The binder covered a mostly helical surface of the transcription antitermination factor NusB. Aromatic and aliphatic side chains lay there among polar and charged ones, with short loops alongside. The small binder met this surface mainly with two strands and a helix. Every structure and binding outcome described here was computed, and none was measured.

Target sequence: MRSAAREVVFKYIFSRNFNGEDPALYRSLCEEFKLKGDSKIFADKLLKTVISHNDEILKEIESLVVGYKLDRIYNADRCLLVMAIAELKYMDTPVAVVIDEAVVLAGTYSTDKSVDFVNGVLAKYAADLKCTK

Starting binder sequence: SRLFDLELIARPADDLSKEVGRVSLPLSVKVEDDGDDEDTVSAKLQKKVDSVVKDMLNDLKYRTGLDDFAIDKEVVETKSVDN

Folding the sequences together gives this model.
Amino acid sequence: MRSAAREVVFKYIFSRNFNGEDPALYRSLCEEFKLKGDSKIFADKLLKTVISHNDEILKEIESLVVGYKLDRIYNADRCLLVMAIAELKYMDTPVAVVIDEAVVLAGTYSTDKSVDFVNGVLAKYAADLKCTK
Amino acid sequence: SRLFDLELIARPADDLSKEVGRVSLPLSVKVEDDGDDEDTVSAKLQKKVDSVVKDMLNDLKYRTGLDDFAIDKEVVETKSVDN
């Protein structure tokens, strides 16, 4: 399953706030979580997608969270949202899977409030994405 | 670079039996080509740990309404320790 790959990518992009870009760190995380074959390919693609579209996705998050919310979004939650939206927008993962995986990570790495927040933002994003046809 | 795993556990200062926050993330410290000594590496690492603690405390203060926390810190280098 790709849950470990998402966990690696999340830990890496969250750590970027404190470490900057560090490919050796990413490789170390992949080894720690024993990502091999398809799981490693998925992690690499997800990370590339996040890095390539980070600023675009942050703008989309700003439009979804009315008011002064981007500065008030906890860094872990913001990283989860960026990763999940990157997967929703640019990869073939079903919406329910993306949201469920993001909620699990919020429960592990963030707070109970984060679980509800991440779920709500992603549900709204997915609904808006279908409406922009 | 030298790699570390950081774990932080936060408890309300007035209730050490309760965990209100946990952060687990990797840290990397760039080492100069000449080789930084252990004191320099330790100082660079401490600066990053302090940054993570500050980020955690800002979130916890906002989410819980509390002002004071006890923070337990554990930092372990991710390379094997040779005998």

The starting binder served as the current lead until a variant displaced it. In each mutation, the residue being replaced belongs to the binder.

The first design carried L3F, in the first strand, where leucine had rested against target L25. It came out ahead in the prediction and became the current lead. F3 reached target A24 and S28 as well as L25, so the broader ring probably covered more of this helix face. Elsewhere, binder R63 lost its salt bridge to target D77 and its hydrogen bond to S114.

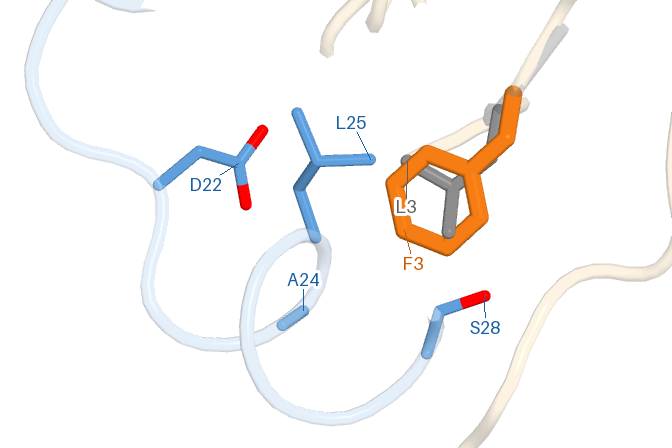
L3F near target D22, A24, L25 and S28, with the old side chain gray, the new one orange and target residues blue. The close-ups each come from a single predicted structure, whose polar contacts are dashed; the description keeps to bonds found in a majority of the models.

D59I replaced a helix aspartate that lay against target Y74. Predicted binding was sharply reduced, and the binder could no longer be placed with confidence. Isoleucine might seem a natural partner for an aromatic ring, but this site may need a charged side chain or tolerate branching near the backbone poorly.

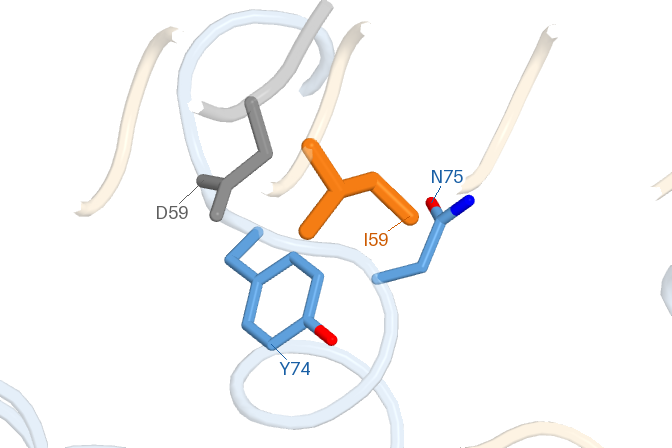
D59I, overlaid on the earlier pose, near target Y74 and N75.

Next came T40V in the helix and A70V in the third strand, neither at a position in steady contact with the target. Predicted binding was essentially unchanged, and the pair was not kept. Both valines stayed off the interface. Binder R63 regained its bonds to target D77 and S114, with no evident benefit.

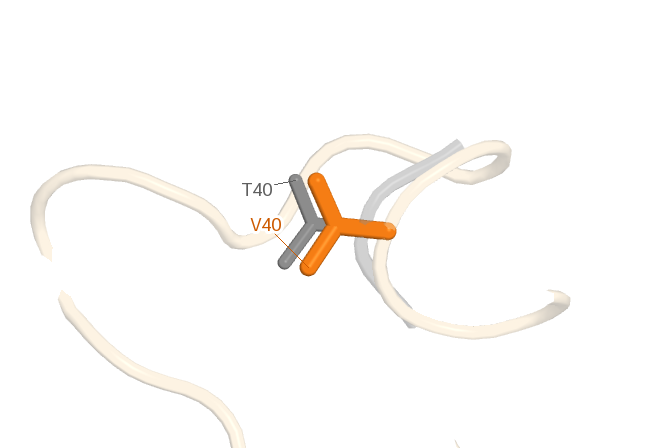
T40V, with no target residue near enough to draw.

V52L and R63H both altered the helix, where V52 had sat against target F18 and R63 only grazed T111. The calculation favored this design, making it the current lead. L52 still met F18, while H63 lay against target Y74 and hydrogen-bonded to the backbone of R72. A compact, polar ring may suit that loop better than a flexible arginine, though the two mutations cannot be credited separately.

Other contacts rearranged too. Binder S1 gained a hydrogen bond to target D22, binder L27 settled against N19, and the backbone hydrogen bond of binder P26 moved from N19 to S15. Binder D55 lost its bond to target N75.

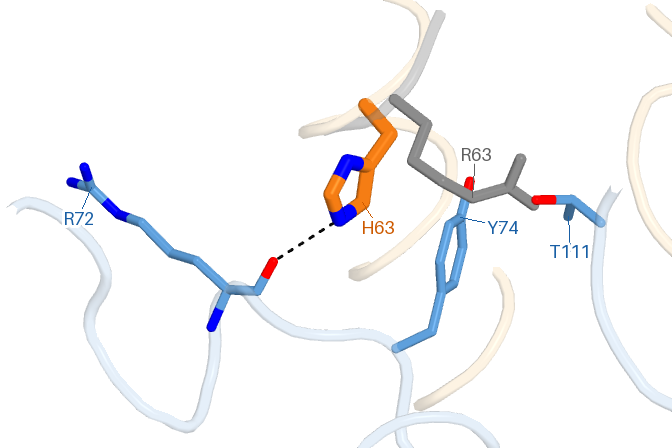
R63H beside target R72, Y74 and T111.

The following design combined E7T, at a first-strand position without lasting target contact, and D55A, at a helix position touching target F18. It came out far behind in the prediction. Neither new residue held a steady contact. The lost contact with F18 could have mattered, but so could an effect of T7 on the binder's own sheet.

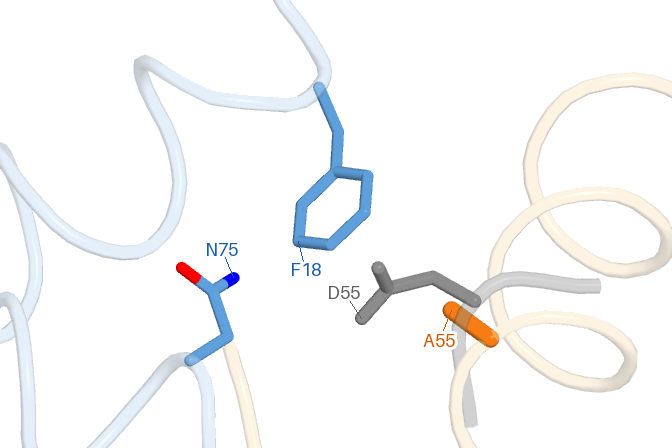
D55A near target F18 and N75.

S51A and L52V changed neighboring helix residues, the serine just brushing target F18 and the leucine pressing against it. The pair was predicted to strengthen binding and was carried into the current lead, returning position 52 to valine. A51 and V52 met F18 much as their predecessors had, so the contacts do not explain the gain. Alanine may have steadied the helix, or valine may have fitted better.

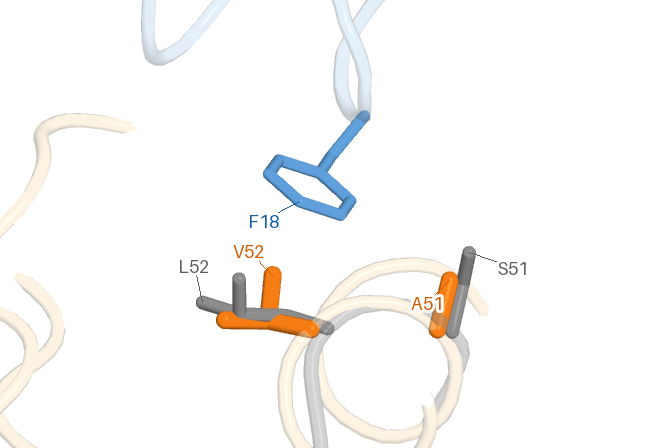
L52V and S51A beside target F18.

D55A then reappeared with D39A, both in the helix. D55 had touched target F18, whereas D39 had no stable partner on the target. Predicted binding stayed about level, and the current lead stood. This time A55 kept contact with F18. Aspartate thus seemed dispensable here, and the earlier drop may have reflected E7T or the different residues then at positions 51 and 52.

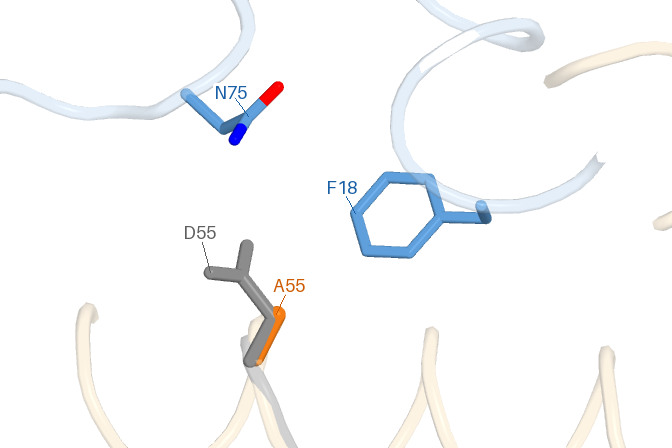
D55A with target F18 and N75.

Farther along the helix, L60A shortened a leucine that skimmed target Y74, and Y62F removed the hydroxyl from a tyrosine lying against R72. The calculation strongly disfavored the combination. The binder shifted, A60 lost touch with the target, F62 only just reached R72, and H63 lost its hydrogen bond to the R72 backbone. Either mutation might have loosened this end of the helix.

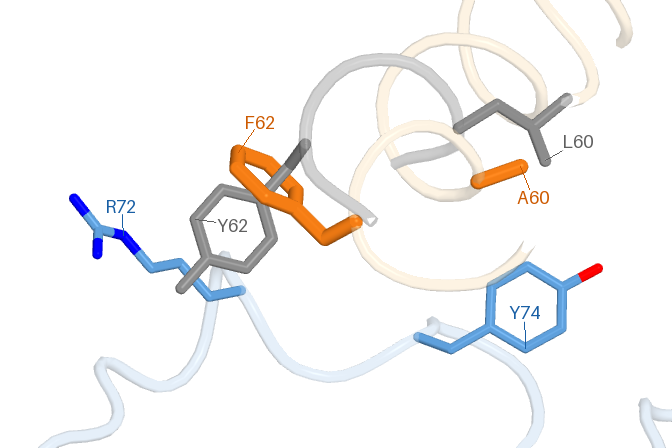
Y62F and L60A near target R72 and Y74.

Y62R, made alone, exchanged the same tyrosine against target R72 for arginine. It was predicted to weaken binding greatly. R62 lay against target D71 instead and hydrogen-bonded to its backbone. An aromatic ring can lie flat along an arginine, whereas another positive charge tends to repel it, which may explain the loss. The contacts of binder S1, P26, L27 and D55 also reverted to their starting pattern.

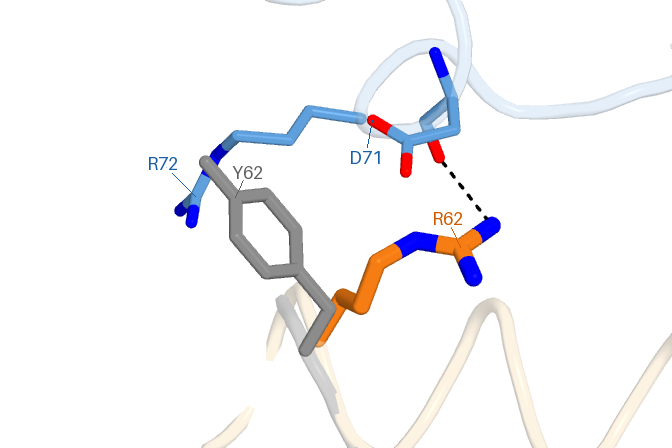
Y62R beside target D71 and R72.

K73Q removed a positive charge from the third strand, at a position that made no regular contact with the target. The design came out behind in the prediction. Q73 also stayed clear of the target, leaving the result unexplained by interface contacts.

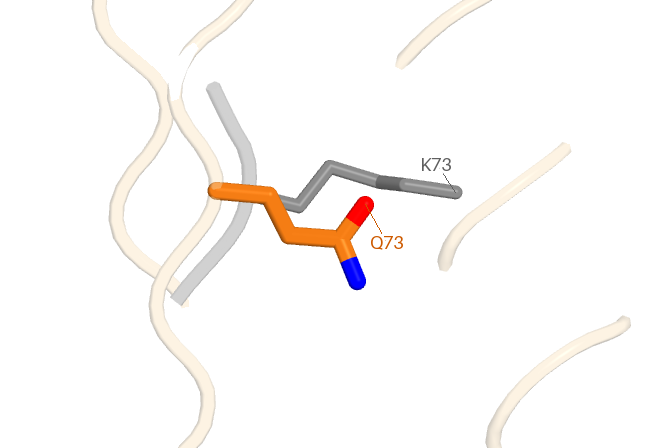
K73Q, with no target residue in drawing range.

Another design paired D39A, off the interface, with Y62F, at the ring resting on target R72. Predicted binding was much reduced. F62 still lay against R72, but binder S1, P26, L27 and D55 again fell back to their starting contacts. D39A had been tolerated in another pairing, so suspicion fell on the missing hydroxyl, although Y62F was never tested alone. All the substitutions at position 62 were consistent with a need for both ring and hydroxyl.

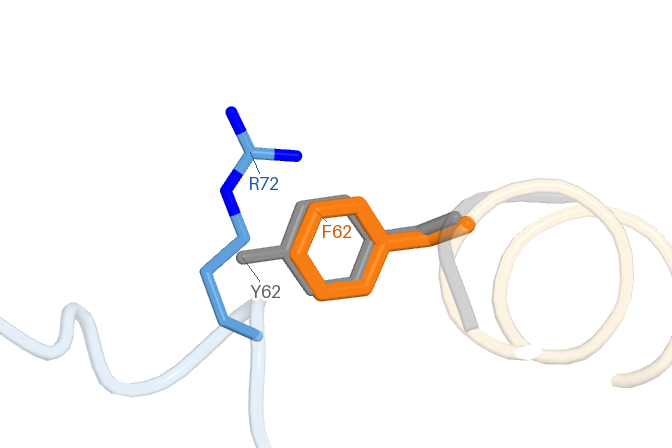
Y62F next to target R72.

In the second strand, V23A trimmed a valine that leaned on target F14. This design was heavily disfavored by the calculation. A23 no longer held any target contact, suggesting that valine's bulk was needed to cover the aromatic ring. Binder L25 picked up target S15, and the same reversion appeared at S1, P26, L27 and D55.

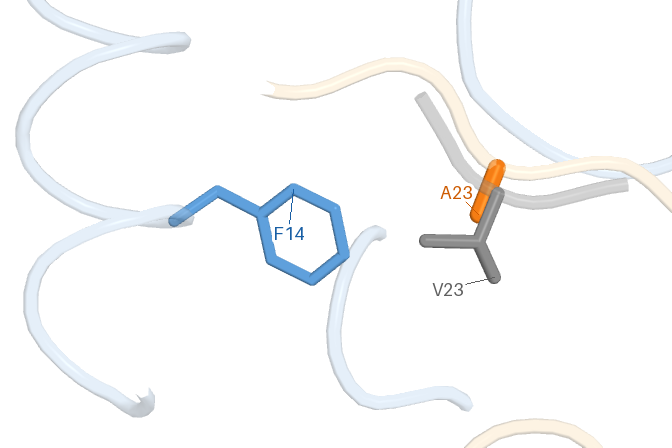
V23A beside target F14.

V81L lengthened a loop residue near the binder's C-terminus that touched target E31. Predicted binding hardly moved, and valine was retained. L81 touched the same glutamate, so the extra carbon apparently had little to add at this polar edge.

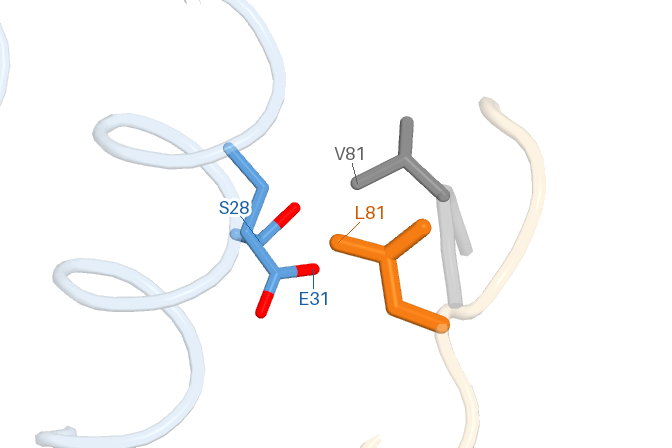
V81L near target S28 and E31, with the old binder overlaid on the new pose.

L27N put an amide in place of a second-strand leucine that rested against target N19. It fell far behind in the prediction, with no reliable placement of the binder. Facing an asparagine evidently did not make this a polar site. Leucine may have supplied a nonpolar surface for N19 while also supporting the binder's own fold.

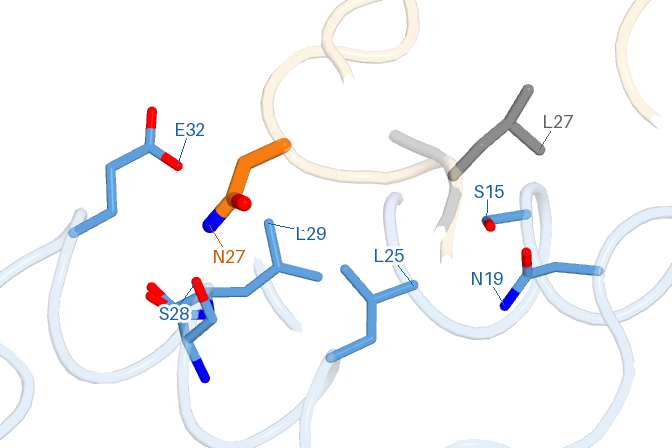
L27N, overlaid on the earlier pose, near target S15, N19, L25, S28, L29 and E32.

K30F and D59N were made together. K30, in a loop, had hydrogen-bonded to the backbone of target E21 and lain against D22, while D59 met Y74. The pair was predicted to weaken binding severely, and no trustworthy complex emerged. Phenylalanine would be a poor match for that acidic loop, and asparagine, like isoleucine earlier, removed the charge at position 59. Either could have been responsible.

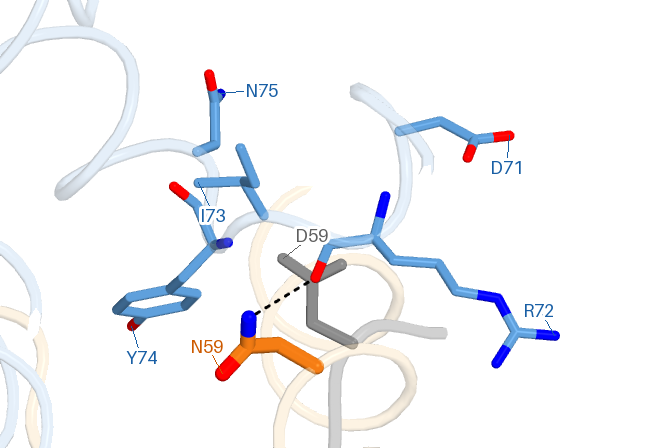
D59N near target D71, R72, I73, Y74 and N75.

L25H and L27S replaced two second-strand leucines, one lying across target F14 and F18 and the other against N19. Predicted binding was drastically reduced, and the binder's position became uncertain. Losing nonpolar cover for the aromatic pair was a plausible cause, as was another polar residue at position 27, but the effects could not be separated.

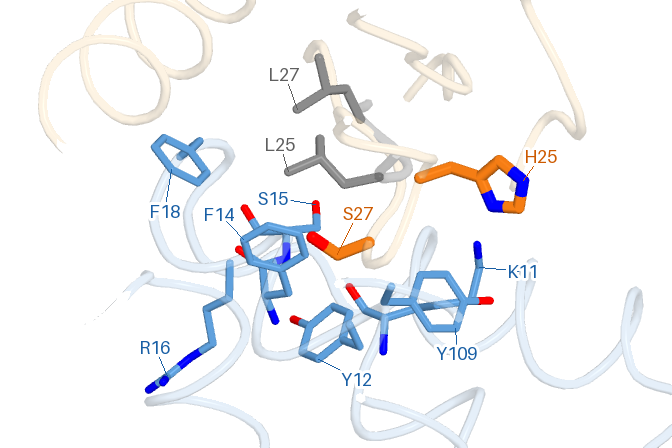
L27S and L25H, overlaid on the earlier pose, near target K11, Y12, F14, S15, R16, F18 and Y109.

The best design overall therefore carried L3F, S51A and R63H, with valine restored at position 52. It came out far ahead of the starting binder in the prediction, with a confidently modelled interface.

Final binder sequence: SRFFDLELIARPADDLSKEVGRVSLPLSVKVEDDGDDEDTVSAKLQKKVDAVVKDMLNDLKYHTGLDDFAIDKEVVETKSVDN

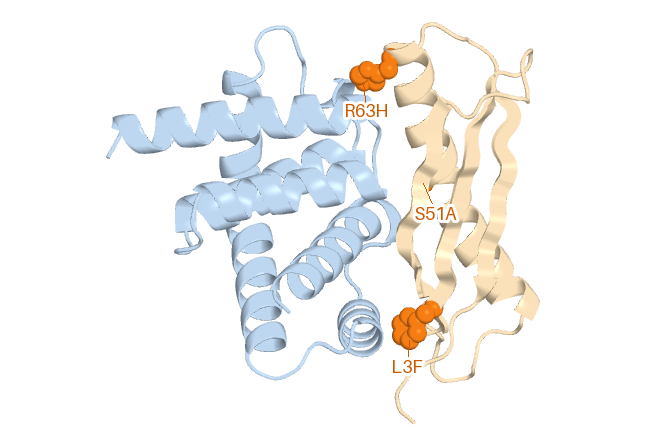
The final complex, with the target pale blue, the binder pale orange and side chains that differ from the start as orange spheres.

For this target, the predictions favor nonpolar cover over its F14 and F18, supplied by binder V23, L25 and V52, and an aromatic ring at binder position 3 over its A24, L25 and S28. Between these patches, the favored design placed P26 against target K11, S15, L25 and L29, and leucine at position 27 against N19. Polar partners lined the rim, with binder S28 and K48 bonding to target N19, S1 and S28 to D22, and K30 to the E21 backbone. At the target's R72 and Y74, the predictions favor aspartate at binder position 59, tyrosine at 62 and, on the evidence of a paired mutation, histidine at 63.

They argue against shrinking V23, making L27 polar, putting isoleucine at 59 or replacing Y62, and less certainly against altering L25, K30 or L60. Positions 39, 40, 70 and 81 appeared more forgiving, and 55 did so in one setting, but the result at K73 showed that a residue off the interface could still affect predicted binding.